The target is glutathione transferase from *Chenopodium quinoa*.

Target sequence: MANIVVWMEVKAHRFDPIATKLIHELLFTDFFGKEIDNAFVEENEAQLAKVLDVYKARLAMSKYLACKYFTLADLDHMPALQYLMRTKVKQLIDERPHVSAWCKDGLTRLAWEKVWALQEKRLKWLN

The starting binder, a nanobody: EVQLVESGGGLVQAGGSLRLSCAASGFTIRDELTTWYRQAPGKEREWVAAIPLYDLTRYADSVKGRFTISRDNSKNTVYLQMNSLKPEDTAVYYCNVNELIGIDYDEDYWGQGTQVTVSS

Backbone model:
Amino acid sequence: MANIVVWMEVKAHRFDPIATKLIHELLFTDFFGKEIDNAFVEENEAQLAKVLDVYKARLAMSKYLACKYFTLADLDHMPALQYLMRTKVKQLIDERPHVSAWCKDGLTRLAWEKVWALQEKRLKWLN
Amino acid sequence: EVQLVESGGGLVQAGGSLRLSCAASGFTIRDELTTWYRQAPGKEREWVAAIPLYDLTRYADSVKGRFTISRDNSKNTVYLQMNSLKPEDTAVYYCNVNELIGIDYDEDYWGQGTQVTVSS
Repeated sequence: MANIVVWMEVKAHRFDPIATKLIHELLFTDFFGKEIDNAFVEENEAQLAKVLDVYKARLAMSKYLACKYFTLADLDHMPALQYLMRTKVKQLIDERPHVSAWCKDGLTRLAWEKVWALQEKRLKWLN
Repeated sequence: EVQLVESGGGLVQAGGSLRLSCAASGFTIRDELTTWYRQAPGKEREWVAAIPLYDLTRYADSVKGRFTISRDNSKNTVYLQMNSLKPEDTAVYYCNVNELIGIDYDEDYWGQGTQVTVSS
């Protein structure tokens, strides 16, 4: 329980500020008619790499961030990671095998949740 | 199965306000990119406001300071609060959701549109 809160705080204070900047710059700048600031991207990629190294060390010792089970501490990362995996930031995750495996597992769970919600509605229609 | 329903349009005097709603069903709008567009007669469709992941809202220059986009995840609905309306804001307003999360990411959904008419 305490580890879940700790890792949700790590997400909020270390991961999210950097992820926000990268997602915005890499995915939405073109949509708004602006050019990507590559120096800004490189700076935030370097900062993200430092955060991912902390995750790498933790995930080498534990399958999931907070404990041996998948928890909200893991799930809360996955929407941002799905956005980031659409960008060149994917390379930073892919080069860290334990982080990559954790990300793939979590994104599969997120996708399954959306499929399950669709199936529930379809079953409701059929009944 | 996926449905976006806009509402809240109508006729209003210049300087007035309207609140548009975009209610989603068949998928969850949490963390997806939702964009309001508008199309005036004889003009190309243009984006107006967007709310992506982390609720980092964006606005077209023509509406900045007057329009506010927001999201209520408990109602699976995105809103566009339009204040200080001008005759130039007269258009059909469309809600667009680009589903970026899940198995079928990059799906692009549109509502039917809602008419906003601003009289001088």

Every structure, contact and change in binding below is a computer model's prediction; none of it has been observed in an experiment.

**Candidate 1: D31L/L33V**

Both mutations sit in CDR1 (residues are numbered sequentially along each chain). D31L swaps an acidic side chain for a greasy one, and L33V trims a leucine to a valine. The starting design has no reliable placement on the target, so there are no trustworthy contacts to list for either old residue.

Re: D31L/L33V on this binder, it is predicted to bind the target more loosely. The starting design stays the best design so far. The mutant has no dependable pose either, so the contacts can't explain the drop or say which mutation matters more.

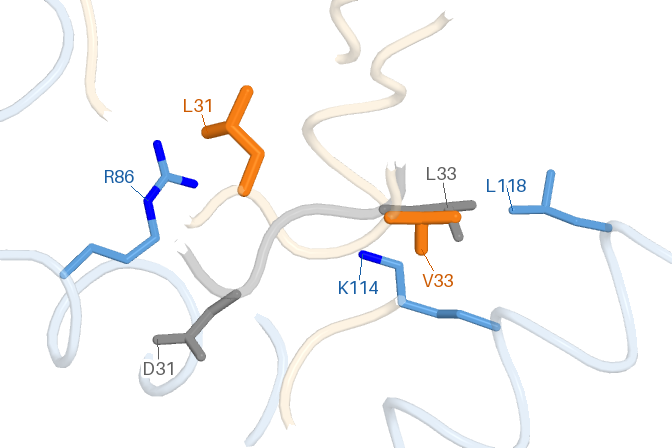
Close-up of D31L/L33V with the old binder laid onto the new pose: old side chains gray, new ones orange, and target residues R86, K114 and L118 blue. Only one of the repeated predictions is pictured each time, with dashes for its possible hydrogen bonds; only those that persist from model to model count as bonds in the text.

**Candidate 2: D31V/L100R**

D31 is changed again, this time to valine, together with L100R in CDR3. The second mutation puts a long, positively charged side chain where a hydrophobic one was. Neither old residue has a contact we can rely on yet.

Mutant D31V/L100R: predicted target binding is diminished. The starting design is kept. Again there is no reliable pose, so any story about the arginine clashing with a particular target residue would be guesswork.

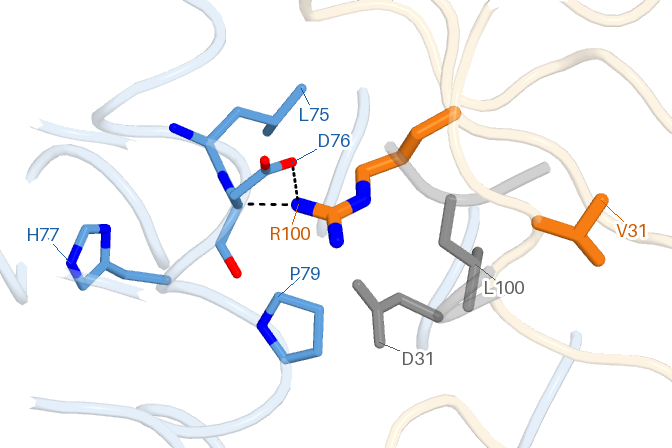
Close-up of D31V/L100R, with the old binder laid onto the new pose and target residues L75, D76, H77 and P79 drawn.

**Candidate 3: T28S/D31I**

Both mutations are in CDR1. T28S is mild, since it removes one methyl and keeps the hydroxyl. D31I replaces the aspartate with a branched hydrophobic residue. As before, the old contacts are unknown.

If the binder is given T28S/D31I, it will likely bind the target worse, so the starting design stays in place. The model offers no dependable contacts to explain it. Still, L, V and I at position 31 have now all come with weaker predicted binding, though each time with a second mutation alongside.

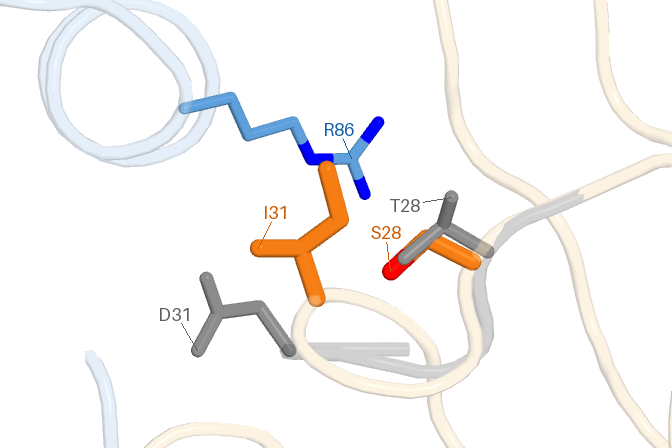
Close-up of T28S/D31I, with the old binder laid onto the new pose and target residue R86 drawn.

**Candidate 4: I101L/Y105G**

This one works in CDR3. I101L moves a branch point in a hydrophobic side chain, while Y105G removes an aromatic side chain altogether. Neither old residue has a reliable contact in the starting design.

With the starting design as reference, the predicted affinity of the binder for the target decreases following I101L/Y105G. Nothing is carried forward. Without a trustworthy pose, the contacts don't separate the two mutations.

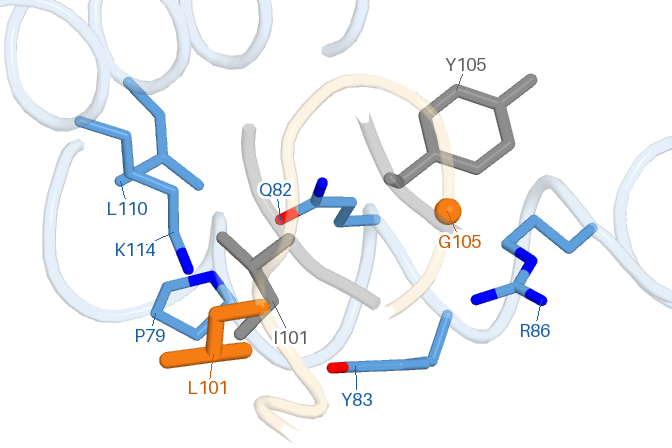
Close-up of I101L/Y105G, with target residues P79, Q82, Y83, R86, L110 and K114 drawn.

**Candidate 5: P52A/Y105W**

P52A, in CDR2, replaces a rigid proline with a small alanine. Y105W, in CDR3, enlarges an aromatic side chain. The old residues still have no dependable contacts.

Variant P52A/Y105W is predicted to be affinity-enhancing, by a large margin. It becomes the best design so far, and both mutations are carried forward. There is now a pose to read: A52 lies against the target's F28 and Y83, and W105 rests on Q82. A small nonpolar residue plausibly suits the space beside two aromatic rings, but this pair doesn't show which mutation does the work.

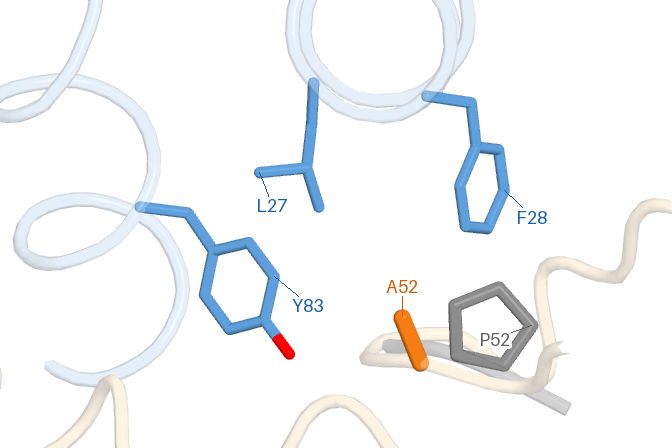
Close-up of P52A, with target residues L27, F28 and Y83 drawn.

**Candidate 6: N98R/W105S**

Both positions are in CDR3. N98 only grazes the target's F31, and W105 rests on Q82. The mutations put a long, charged arginine at 98 and a small, polar serine at 105.

Re: N98R/W105S on this binder, it is predicted to bind the target more tightly. Both mutations are kept in the new best design so far. R98 now makes fuller contact with F31, probably because its longer side chain has more surface to offer. S105 has no lasting contact, which suggests the tryptophan wasn't essential. Elsewhere, the backbone of L100 gains a hydrogen bond to R86, while I101 loses its contact with L110. The gain can't be assigned to either mutation alone.

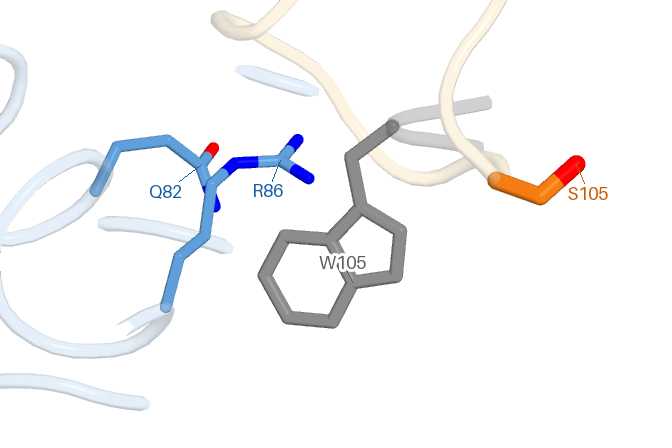
Close-up of W105S, with target residues Q82 and R86 drawn.

**Candidate 7: R98N/I101F**

R98N restores the original asparagine, giving up the contact with F31. I101F changes a CDR3 residue whose side chain sits against P79, Q82 and Y83, and whose backbone hydrogen-bonds to K114.

Mutant R98N/I101F: predicted target binding is strongly diminished, and the previous best stands. The confident pose is gone, so there are no new contacts to compare. One possible reason is that the bulkier, flat phenylalanine doesn't fit where isoleucine did, but losing R98 may contribute too.

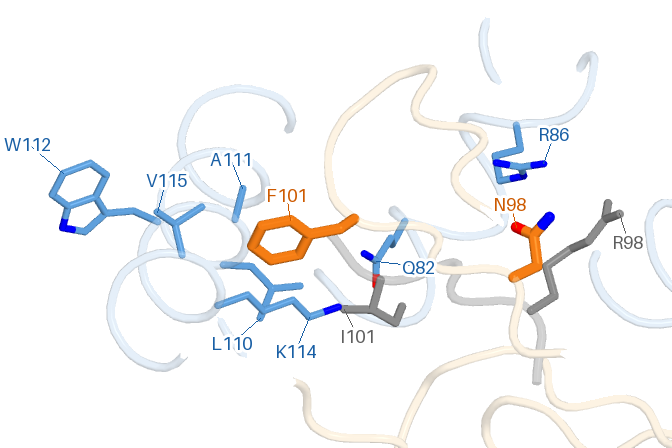
Close-up of R98N/I101F, with target residues Q82, R86, L110, A111, W112, K114 and V115 drawn.

**Candidate 8: I103F/D106E**

Both are CDR3 mutations. I103 has no lasting target contact, and D106 forms a salt bridge with R86. I103F adds an aromatic ring, while D106E keeps the negative charge on a slightly longer side chain.

If the binder is given I103F/D106E, it will likely bind the target no differently, so the best design so far is unchanged. F103 reaches A111, W112 and V115, E106 keeps the salt bridge with R86, and I101 touches L110. The kept charge fits a neutral result at 106, but the contacts don't explain why the extra hydrophobic contact at 103 brings no predicted gain.

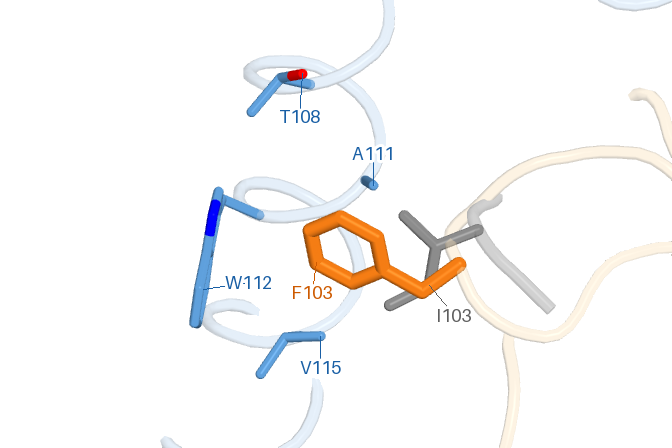
Close-up of I103F, with target residues T108, A111, W112 and V115 drawn.

**Candidate 9: A52S/G102R**

In CDR2, A52 lies against F28 and Y83, and A52S adds a hydroxyl there. In CDR3, G102 has no side chain and hydrogen-bonds to Q82 through its backbone. G102R gives it a large, charged one.

With the best design so far as reference, predicted affinity for the target decreases sharply following A52S/G102R. Neither mutation is kept. The model no longer finds a confident pose. Arginine's bulk at a glycine position is a reasonable suspect, but the polar serine beside two aromatics could matter as well.

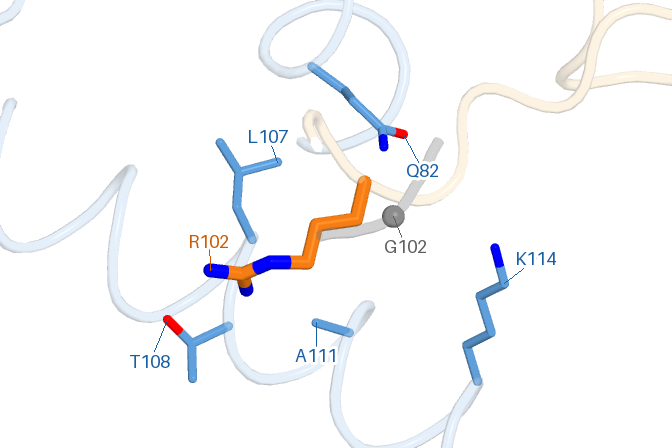
Close-up of G102R, with target residues Q82, L107, T108, A111 and K114 drawn.

**Candidate 10: T35I/Y54L**

T35, at the end of CDR1, touches F32. Y54, in CDR2, hydrogen-bonds to D16 and also contacts A19, T20, I23 and A80. The mutations make both positions purely hydrophobic.

Variant T35I/Y54L is predicted to be affinity-lowering, and the best design so far remains. I35 shifts to F31, and L54 keeps only D16 and T20. Leucine has no hydroxyl, so the hydrogen bond to D16 is lost, a likely part of the cost. The L53 backbone also loses its hydrogen bond to Y83, despite new contacts from L53, E99 and I101.

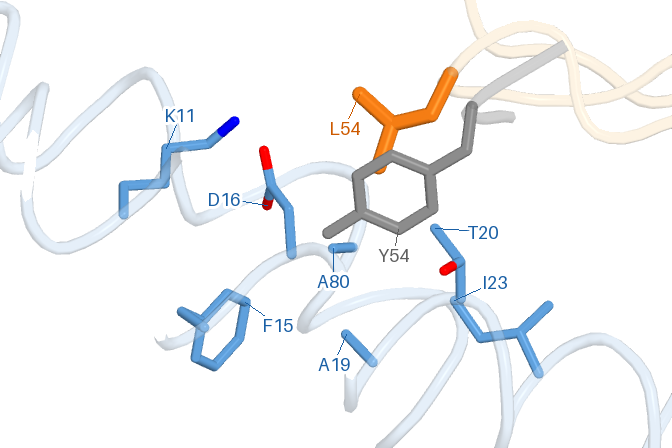
Close-up of Y54L, with target residues K11, F15, D16, A19, T20, I23 and A80 drawn.

**Candidate 11: R98M/E99W**

These are neighbors in CDR3. R98 sits against F31, and E99 forms a salt bridge with K114. Both mutations replace a charged side chain with an uncharged one.

Re: R98M/E99W on this binder, it is predicted to bind the target more loosely, so R98 and E99 stay. M98 has no lasting contact. W99 covers K114 and L118, but it can't replace the salt bridge, which probably hurts. I101 also loses P79 and Q82, and several new hydrogen bonds elsewhere don't make up for it in the prediction.

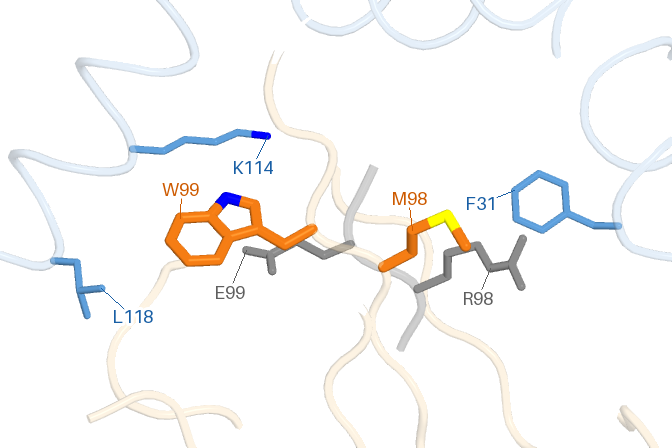
Close-up of R98M/E99W, with target residues F31, K114 and L118 drawn.

**Candidate 12: A50F/R58Y**

Both positions are in CDR2. A50 makes a small contact with F32. R58 lies over F28 and F32, but its positive charge is close to the target's K34. The mutations bring in two aromatic side chains.

Mutant A50F/R58Y: predicted target binding is enhanced. Both mutations go into the new best design so far. F50 now reaches F28, F31 and F32, and Y58 covers H24, F28 and F32. More aromatic surface against a phenylalanine-rich patch, with one less like-charge pairing, is a sensible explanation. Framework residue W47 also gains contact with F31, while Y54 gives up D16 and A19. The two mutations aren't separated.

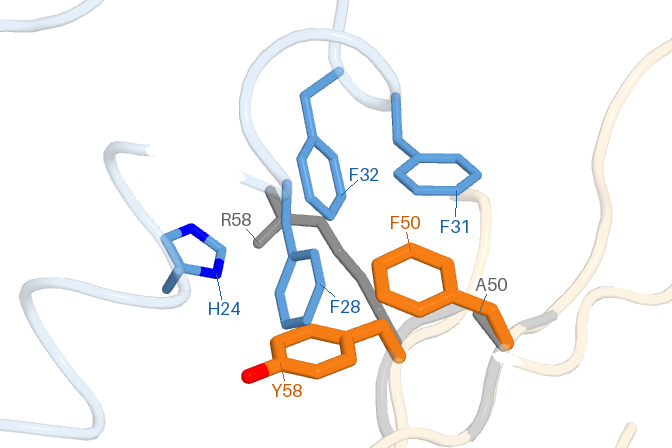
Close-up of A50F/R58Y, with the old binder laid onto the new pose and target residues H24, F28, F31 and F32 drawn.

**Candidate 13: F50W/D106E**

F50 touches F28, F31 and F32, and F50W asks whether a larger aromatic does as well. D106 now only grazes R86, and D106E preserves its charge.

If the binder is given F50W/D106E, it will likely bind the target worse, so F50 and D106 are retained. W50 contacts H24, F28 and F31 but no longer F32, and E106 still only grazes R86. Y54 regains D16 and A19, while A52 loses Y83 and the L33 backbone loses its hydrogen bond to Y83. Tryptophan's extra size may disturb the fit, though the pair was tested together.

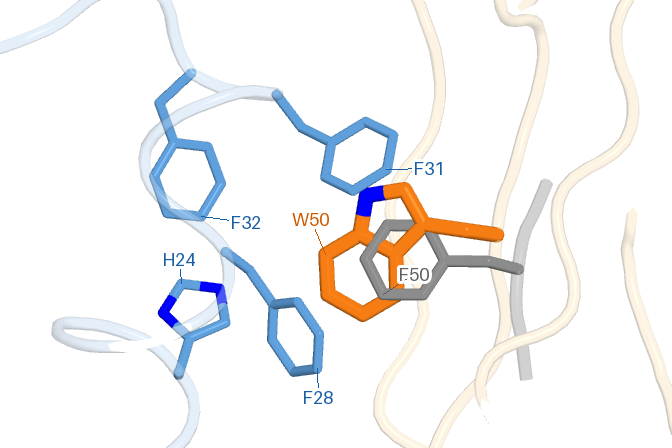
Close-up of F50W, with target residues H24, F28, F31 and F32 drawn.

**Candidate 14: S105E/D106A**

These CDR3 neighbors both just graze R86. The mutations effectively move the negative charge from 106 to 105.

With the best design so far as reference, predicted affinity for the target decreases following S105E/D106A, and neither mutation is kept. E105 still only grazes R86, and A106 has no lasting contact. In CDR1, the backbones of D31 and L33 lose hydrogen bonds to Y83, and L33 loses F28. The local contacts are too slight to explain the result clearly.

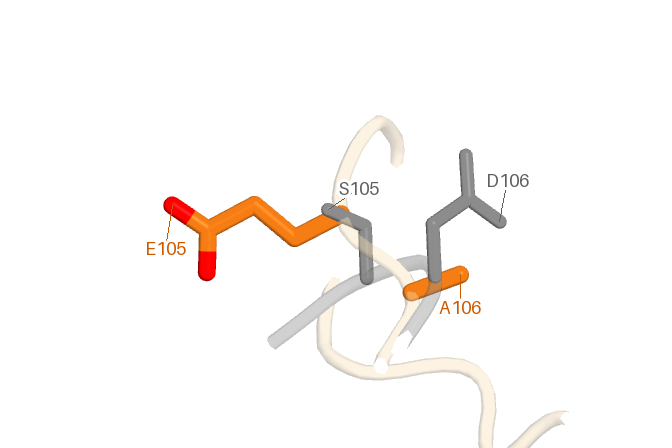
Close-up of S105E/D106A, with the old binder laid onto the new pose and no target residue close enough to be drawn.

**Candidate 15: F50T/I101K**

F50 covers F28, F31 and F32. I101 sits among P79, Q82, Y83, L110 and K114. F50T installs a small polar residue, and I101K a positively charged one.

Variant F50T/I101K is predicted to be affinity-lowering, and the best design so far holds. T50 touches only F31, and K101 just grazes Q82. Both mutations give up hydrophobic contact, and a lysine near K114 also puts like charges close together. Y54's regained contacts with D16 and A19 don't offset this in the prediction.

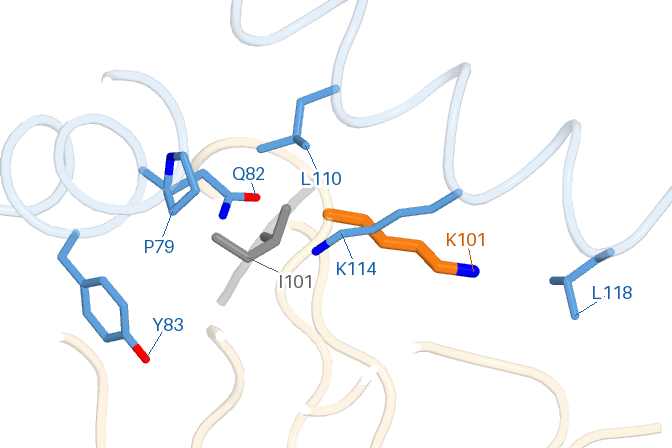
Close-up of I101K, with target residues P79, Q82, Y83, L110, K114 and L118 drawn.

**Candidate 16: A52N/I101L**

A52 lies against F28 and Y83, and A52N places a larger, polar side chain there. I101, in its pocket of P79, Q82, Y83, L110 and K114, becomes leucine, with the same number of atoms in a different shape.

Re: A52N/I101L on this binder, it is predicted to bind the target far more loosely, so both mutations are dropped. No confident pose survives. Asparagine's polarity and size beside two aromatics are a plausible cause, but the change of shape at 101 can't be ruled out.

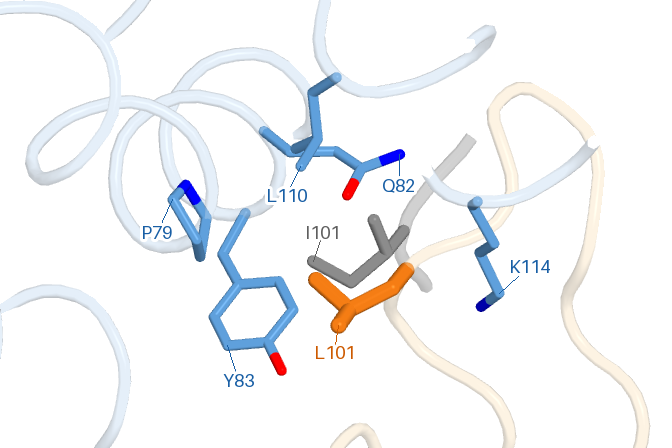
Close-up of I101L, with target residues P79, Q82, Y83, L110 and K114 drawn.

**The overall best and what this target wants**

The best design overall is the one from candidate 12. It differs from the start by A50F, P52A, R58Y, N98R and Y105S, and its predicted binding is far stronger.

Final sequence: EVQLVESGGGLVQAGGSLRLSCAASGFTIRDELTTWYRQAPGKEREWVAFIALYDLTYYADSVKGRFTISRDNSKNTVYLQMNSLKPEDTAVYYCNVRELIGIDSDEDYWGQGTQVTVSS

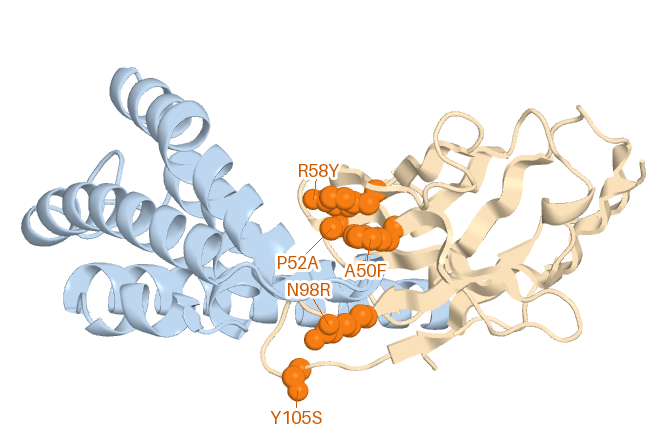
The whole final complex, with the target pale blue, the binder pale orange, and side chains that differ from the start shown as orange spheres.

The predictions favor aromatic side chains at 50 and 58, facing the target's H24, F28, F31 and F32. At 50, phenylalanine is preferred over the tryptophan and threonine tried later. Position 52 seems to want a small, nonpolar alanine against F28 and Y83: serine and asparagine both coincided with losing the pose, though never as single mutations.

In CDR3, keep isoleucine at 101, where it meets P79, Q82, Y83, L110 and K114. Leucine, phenylalanine and lysine all appeared in weaker candidates, always with a partner mutation. Keep glycine at 102, whose backbone hydrogen-bonds to Q82 and R86, and an acid at 99 to pair with K114. E32 in CDR1 pairs with that same lysine. Arginine at 98 is favored over asparagine and methionine, but it makes no notable contact in the final model, so its role is less certain.

In CDR1, leave D31 alone: its backbone hydrogen-bonds to Y83, and none of its three hydrophobic replacements helped. At 54, tyrosine looks better than leucine, as it can hydrogen-bond as well as make contact. Position 105 doesn't need a large aromatic, and 103 tolerates one without predicted benefit.

What to avoid, then, is polar groups at 52, positive charge near K34 or K114, and bulk at 102. Most of these mutations were tested in pairs, so single mutants would be the natural next check.